Side-chain replacements in an antibody Fv directed at a sigma-70 region 4 domain

The target is an RNA polymerase sigma factor 70 region 4 type 2 domain-containing protein from the Parcubacteria group.

Target sequence: MKVSSTYSTILVEPVLGKLSLAYQEVFTLHHESDLTFAEISAQLGKSINTVKSQYRRALLALQKLLT

Starting Fv: VH: QVQLEQSGAEVKKPGSSVKVSCKASGPLLIADLFSWVRQAPGQGLEWMGRITPFNGRANYAQKFQGRVTFTADKSTATSYMELRSLKSEDTAVYYCAREELQGFFLAMAVWGLGTTVTVSS VL: DIVMTQSPLSLPVIPGEPASISCRSSQSVLLFGVVNRLDWYLQKPGQSPQLLIYLASKRASGVPDRFSGSGSGTDFTLTISRVEAEDVGVYYCLQSFQLPPYTFGGGTKLEIK

Modelled complex:
Amino acid sequence: MKVSSTYSTILVEPVLGKLSLAYQEVFTLHHESDLTFAEISAQLGKSINTVKSQYRRALLALQKLLT
Amino acid sequence: QVQLEQSGAEVKKPGSSVKVSCKASGPLLIADLFSWVRQAPGQGLEWMGRITPFNGRANYAQKFQGRVTFTADKSTATSYMELRSLKSEDTAVYYCAREELQGFFLAMAVWGLGTTVTVSS
Amino acid sequence: DIVMTQSPLSLPVIPGEPASISCRSSQSVLLFGVVNRLDWYLQKPGQSPQLLIYLASKRASGVPDRFSGSGSGTDFTLTISRVEAEDVGVYYCLQSFQLPPYTFGGGTKLEIK
Repeated sequence: MKVSSTYSTILVEPVLGKLSLAYQEVFTLHHESDLTFAEISAQLGKSINTVKSQYRRALLALQKLLT
Repeated sequence: QVQLEQSGAEVKKPGSSVKVSCKASGPLLIADLFSWVRQAPGQGLEWMGRITPFNGRANYAQKFQGRVTFTADKSTATSYMELRSLKSEDTAVYYCAREELQGFFLAMAVWGLGTTVTVSS
Repeated sequence: DIVMTQSPLSLPVIPGEPASISCRSSQSVLLFGVVNRLDWYLQKPGQSPQLLIYLASKRASGVPDRFSGSGSGTDFTLTISRVEAEDVGVYYCLQSFQLPPYTFGGGTKLEIK
């Protein structure tokens, strides 16, 4: 399902603000700062599976906003 | 309050290289990056690329691919931009900018004062 | 590359009056369908650029509330509700939709009449 291009960043910001800080941190490091999941795992002391799961949950929260 | 200190002005001949430094006054956060932006005389801003100091990974604008190299030293909070095979059209002010979190996304929030590079025969 | 087109190129204003600057992208900069990756910068005469607006509509720290940003997708507007003399300079939009590259608009020079 495609989301209308008329959405504003106001809607995304409240959704990301509802994610735990851990999910927000993983999202930012991967998406914005160009770190791989392995690099995030090493830096944050989390298993790589935990990092991947937290990133996926951040994306799913964004998908809920879109649907 | 972070400040960015850039190296001094340079005059170069065509075909040579230049290396500009940019030092942040405080420590880098893991999410922070350096972007490099240039401005030719009387012209607009041109994004050259960025580097992530934590992992050393750089992303270059296609125009500069193969001619520019960014490096960073996270222990000294310093980035370097080296532009090779200089031409007269590379005459510009070269800015570094630190991308910092604005909410959940990065933006170029802190800028150096710029380094003038003049390329002339 | 995403081309960013600004208008007008030059904008003379009388202090106290509003000003509006347009930025249009050659393709949508709406990330995940919800996040506009569009920032605005001001370069005052003789100075480095400074961040004004991020994510199309959010004011950077220290930026007066007379500055506002609007728009989505491909069409964006920076508005100054009451221009002050200190607002003189060149305004640039920037897209950071996906790497690489970021691209700047060509700039809009705001001048006092």

The site runs from a helix bearing Phe27, Thr28, Glu32 and Ser33, through a loop at Asp34 and Leu35, to Glu39 and Gln43, and includes a leucine-rich helix near the C terminus. Binder residues carry H: (heavy chain) or L: (light chain), target residues have no prefix, and numbering is sequential along each chain. All structures and binding effects are predictions from modelled interfaces, not measurements. Each variant is made from, and compared with, the best design so far, called the working design.

(1) Replacing H:phenylalanine 105 with valine and L:valine 35 with tyrosine leaves predicted binding about the same. In CDR-H3, the smaller valine keeps Glu32 but loses Phe27, and H:Phe104 leaves Gln24. The CDR-L1 tyrosine gains Phe27, so one aromatic ring may compensate for the other. Neither replacement is kept.

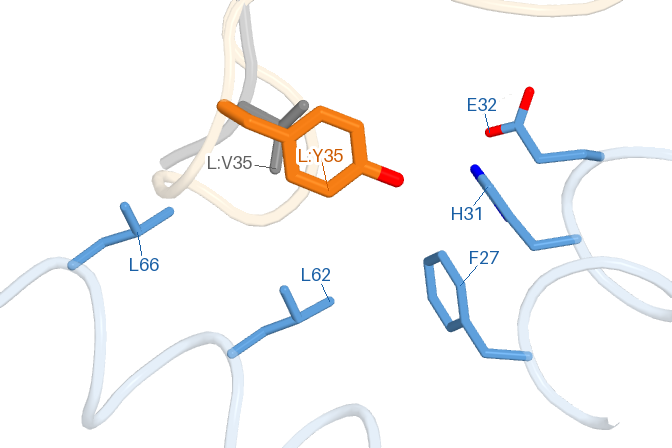
L:valine 35 to tyrosine near Phe27 and Glu32, with the old side chain overlaid in gray, the new in orange and target residues in blue. Each close-up shows one of several predicted models, with close polar atoms joined by dashes; the text follows the consensus of the predictions, so the two can differ.

(2) L:leucine 99 to histidine, in CDR-L3, is computed to be neutral. Leucine has no stable contact and histidine only grazes His31, suggesting a peripheral position. Leucine stays.

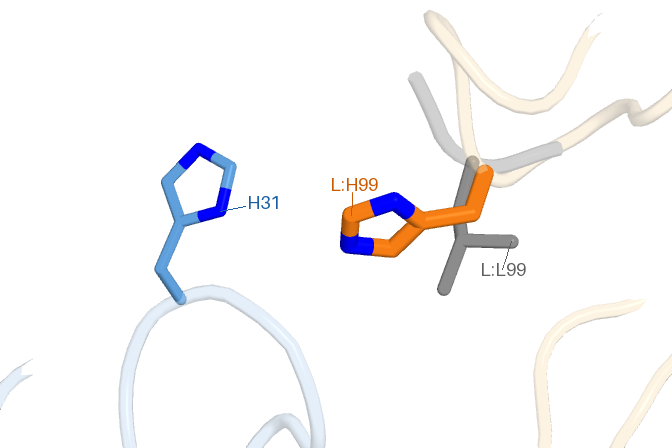
L:leucine 99 to histidine beside His31.

(3) With L:leucine 30 to threonine, in CDR-L1, the modelled interface holds level. Neither side chain engages the target consistently, so added polarity probably matters little. The working design stands.

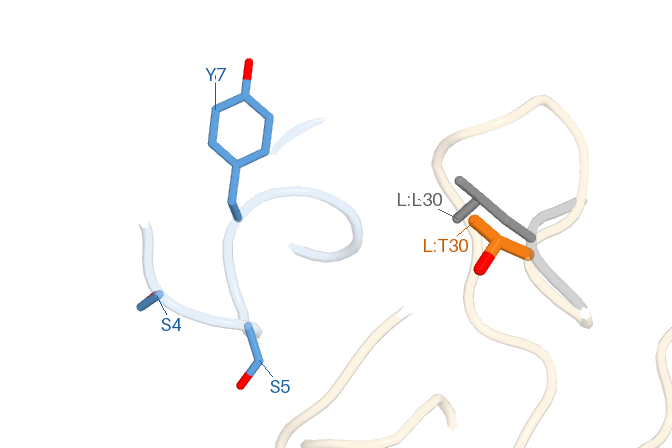
L:leucine 30 to threonine, with Ser4, Ser5 and Tyr7.

(4) L:leucine 31 to phenylalanine performs much like the working design in silico and is set aside. Whereas leucine skims His31, the ring rests against both His31 and Phe27. Neighboring L:Phe32 loses His31, however, so packing may simply be redistributed within CDR-L1.

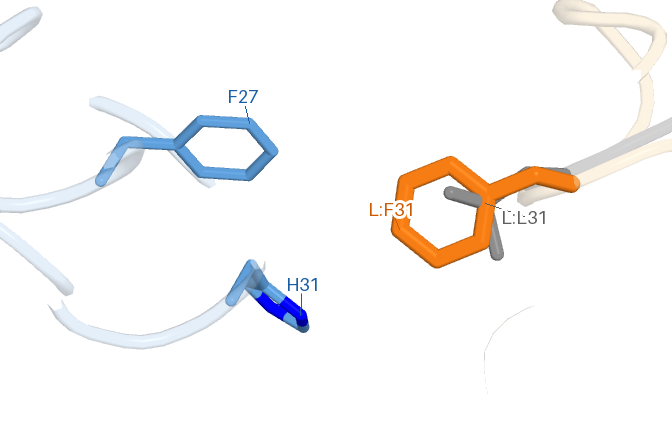
L:leucine 31 to phenylalanine beside Phe27 and His31.

(5) L:leucine 31 to arginine has little predicted effect and is not retained. Arginine meets His31 as lightly as leucine does. H:Phe54 loses Gln43 and H:Phe104 loses its backbone hydrogen bond to Thr28, without evident cost. The position appears to tolerate varied chemistry.

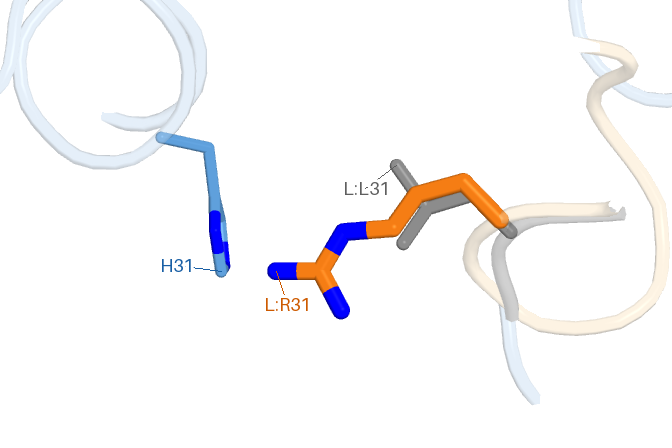
L:leucine 31 to arginine beside His31.

(6) Combining H:phenylalanine 54 to proline with L:arginine 37 to phenylalanine is predicted to diminish binding severely. No reliable pose emerges, and the pair is discarded. The original CDR-H2 ring lies against Leu35 and Gln43, while the CDR-L1 arginine forms a salt bridge with Glu32. Proline could distort its loop and phenylalanine cannot pair with a carboxylate, but their effects cannot be separated.

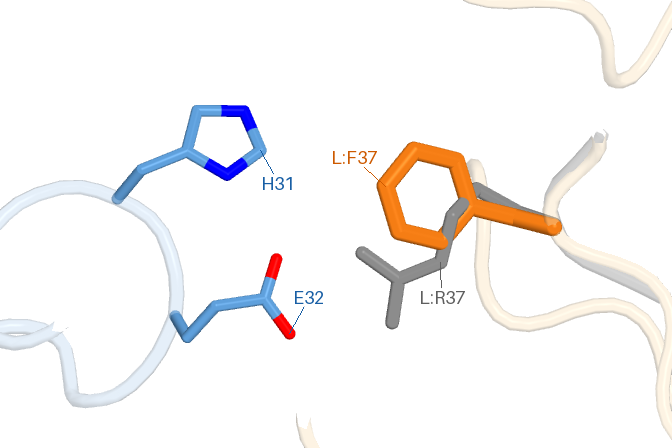
L:arginine 37 to phenylalanine, overlaid on the earlier pose near His31 and Glu32.

(7) For H:arginine 57 to tyrosine, in CDR-H2, predicted binding is far weaker. Arginine hydrogen-bonds to the Asp34 backbone and forms a salt bridge with Glu39, whereas the variant cannot be placed with confidence. A neutral ring probably cannot replace a flexible cation beside this acidic loop, and arginine is retained.

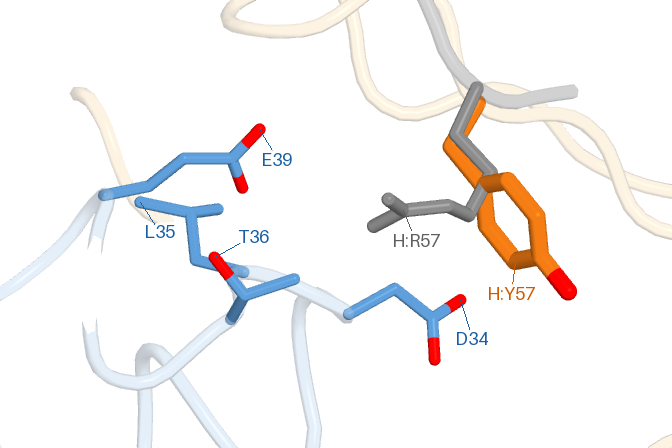
H:arginine 57 to tyrosine, with Asp34, Leu35 and Glu39.

(8) H:leucine 101 to lysine, in CDR-H3, is predicted to boost binding and enters the working design. Both side chains pack against Thr28, so the contacts do not explain the gain. Lysine may preserve that packing while offering an amine better suited to nearby Gln24 and Glu25.

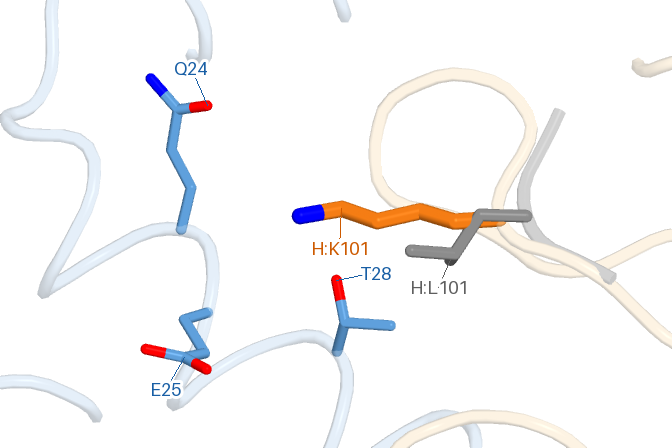
H:leucine 101 to lysine, with Gln24, Glu25 and Thr28.

(9) With L:valine 34 to tyrosine, in CDR-L1, the modelled interface improves. Valine contacts Leu65 and Leu66; tyrosine gives up Leu65 but spans Leu62, Gln63, Leu66 and Thr67, while H:Phe104 gains Ala61. A broad ring with a polar tip plausibly suits this mix of leucines and polar residues. The tyrosine is carried forward.

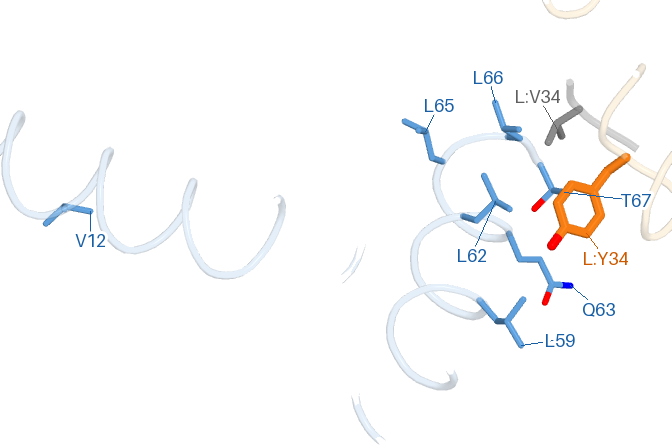
L:valine 34 to tyrosine, with Leu62, Gln63, Leu66 and Thr67.

(10) Together, H:arginine 50 to tyrosine and H:phenylalanine 105 to valine underperform badly in silico and are dropped. In CDR-H2, a hydrogen bond to the Glu32 backbone gives way to a glancing contact with Asp34. Valine keeps Glu32 but loses Phe27 and Leu62. H:Asn55 also releases Glu39, and H:Lys101 leaves Gln24. The valine is tolerated in variant 1, but there L:Tyr35 covers Phe27, so neither replacement can be blamed alone.

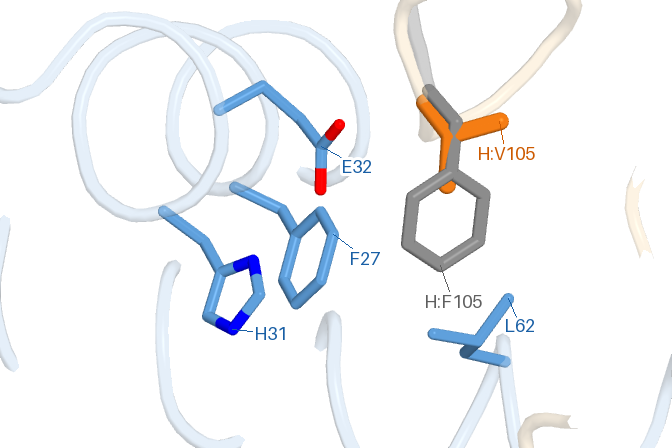
H:phenylalanine 105 to valine, with Phe27, Glu32 and Leu62.

(11) H:threonine 52 to histidine with H:glycine 103 to leucine is computed to be strongly unfavorable, and both are rejected. In CDR-H2, histidine still touches Ser33 but lacks threonine's hydrogen bond to its backbone. The CDR-H3 leucine loses glycine's faint contacts with Gln24 and Thr28. Although H:Ala31 gains Thr28 and Leu29, H:Asn55 loses its bonds to Asp34 and Glu39. Added bulk at either position may displace the polar network.

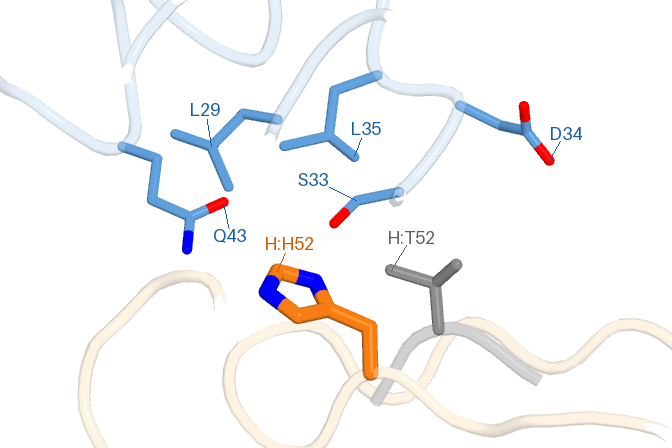
H:threonine 52 to histidine, with Ser33, Asp34 and Leu35.

(12) H:threonine 52 to asparagine makes little difference to predicted binding, and threonine stays. Asparagine loses the packing against Ser33 but preserves the hydrogen bond to its backbone, while H:Phe104 gains Leu65. A small polar side chain able to make this bond seems sufficient.

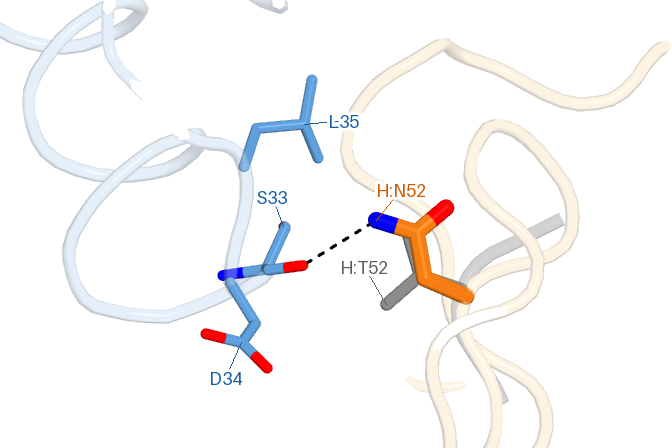
H:threonine 52 to asparagine, with Ser33, Asp34 and Leu35.

(13) Shortening H:asparagine 59 to serine, in CDR-H2, is computed to be neutral and is not adopted. Asparagine, hydrogen-bonded to Asp34 at the start, only brushes it in the working design, so serine probably forfeits little by losing contact.

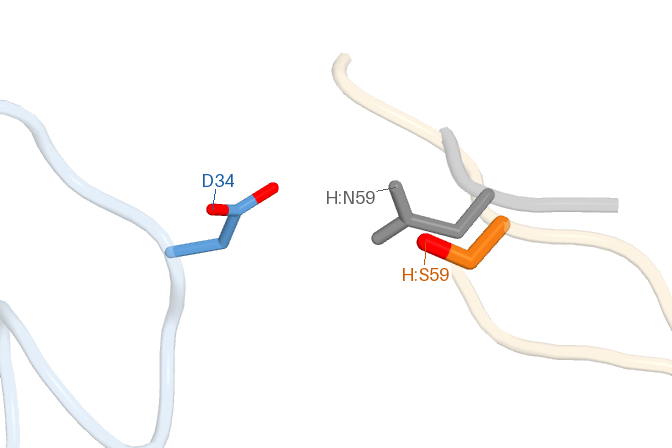
H:asparagine 59 to serine near Asp34.

(14) With H:asparagine 55 to arginine, in CDR-H2, the Fv is predicted to bind more weakly. Arginine keeps the Asp34 backbone bond and Glu39 packing, and trades a hydrogen bond to Glu39 for salt bridges with both acids. However, H:Arg57 switches from Glu39 to Asp34, and H:Leu33 leaves Ser33, though H:Phe104 gains Leu65. The two arginines may compete for the same partners. Asparagine remains.

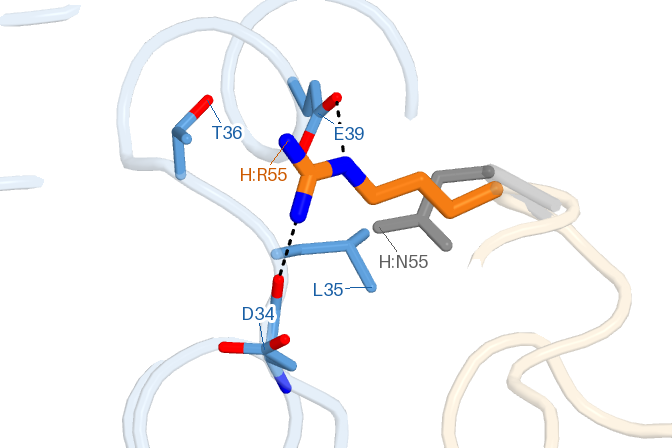
H:asparagine 55 to arginine, with Asp34 and Glu39.

(15) H:leucine 33 to valine with H:glutamine 102 to threonine outperforms the working design in silico, and both are kept. The CDR-H1 valine preserves packing on Ser33, and the CDR-H3 threonine meets Ile10, where glutamine has no lasting contact. H:Asn55 gains Leu35 and the H:Gly103 backbone hydrogen-bonds to Thr28, while L:Val35 loses Leu66. Compact side chains may let the loops settle closer, but neither replacement is tested alone.

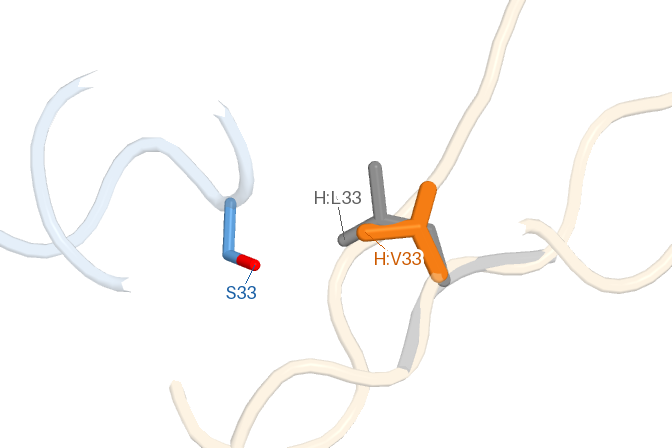
H:leucine 33 to valine beside Ser33, with the old binder overlaid on the new pose.

(16) Pairing H:alanine 31 to leucine with H:phenylalanine 104 to aspartate sharply diminishes predicted binding. No dependable pose is obtained, and neither is kept. The CDR-H1 alanine bonds to Ser33 through its backbone, where leucine could cause crowding. The CDR-H3 phenylalanine bonds likewise to Thr28 and packs against Gln24, Phe27, Ala58 and Leu62, a mostly nonpolar patch ill suited to a carboxylate. Either replacement could be responsible.

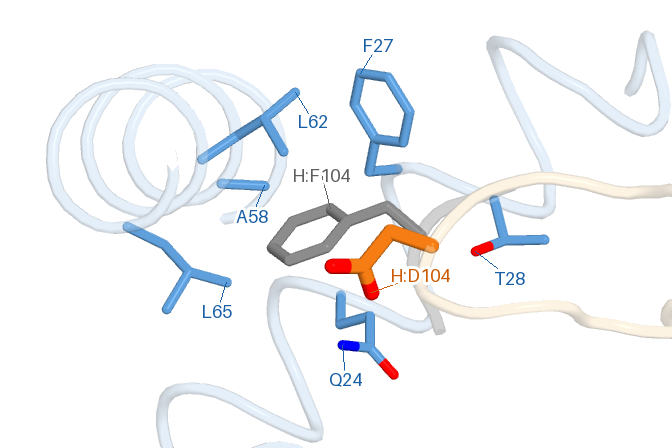
H:phenylalanine 104 to aspartate, overlaid on the earlier pose near Gln24, Phe27, Ala58 and Leu62.

(17) H:arginine 98 to lysine, in CDR-H3, leaves predicted binding essentially unchanged and is not kept. The charge is conserved, and only a marginal contact with Tyr7 disappears.

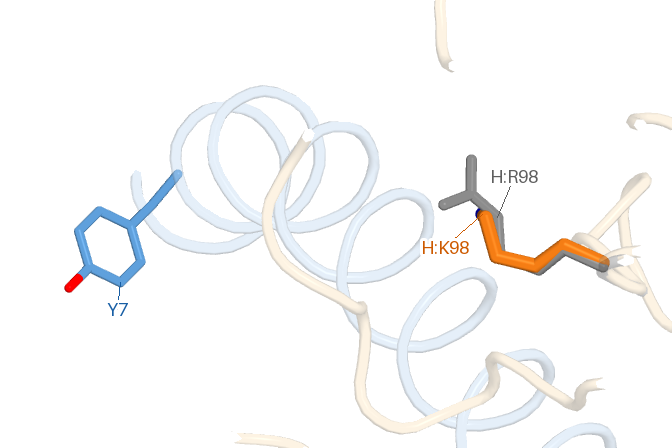
H:arginine 98 to lysine near Tyr7.

The best design overall is variant 15, which carries H:Val33, H:Lys101, H:Thr102 and L:Tyr34. Its interface is modelled with confidence, and it is predicted to bind much more tightly than the starting Fv.

Final Fv: VH: QVQLEQSGAEVKKPGSSVKVSCKASGPLLIADVFSWVRQAPGQGLEWMGRITPFNGRANYAQKFQGRVTFTADKSTATSYMELRSLKSEDTAVYYCAREEKTGFFLAMAVWGLGTTVTVSS VL: DIVMTQSPLSLPVIPGEPASISCRSSQSVLLFGYVNRLDWYLQKPGQSPQLLIYLASKRASGVPDRFSGSGSGTDFTLTISRVEAEDVGVYYCLQSFQLPPYTFGGGTKLEIK

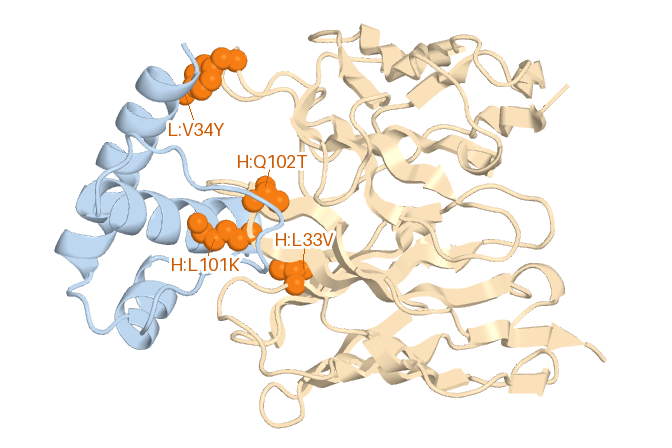
The final complex, with the target in pale blue, the binder in pale orange and side chains that differ from the start as orange spheres.

The predictions favor a binder that serves two kinds of surface. Along the polar stretch from Glu32 to Glu39, they favor arginine at H:57, asparagine at H:55, and threonine or asparagine at H:52. H:Arg50 and L:Arg37 engage Glu32, although their individual importance is untested. On the nonpolar face around Phe27 and Leu62, the favored design places aromatic rings at H:104, H:105 and L:32, with tyrosine at L:34 extending coverage to Thr67. Beside Thr28 it has lysine at H:101, which hydrogen-bonds to Gln24, and glycine at H:103. Compact residues at H:33 and H:102 are favored as a pair, while L:30, L:31, L:99, H:59 and H:98 tolerate the replacements tried.

The predictions argue against exchanging H:Arg57 for an aromatic residue or crowding it with another arginine at H:55. With less certainty, since the evidence comes from paired replacements, they also discourage rings at H:50 and L:37, proline at H:54, bulk at H:31, H:52 or H:103, an uncompensated loss of the H:105 ring, and an acid at H:104.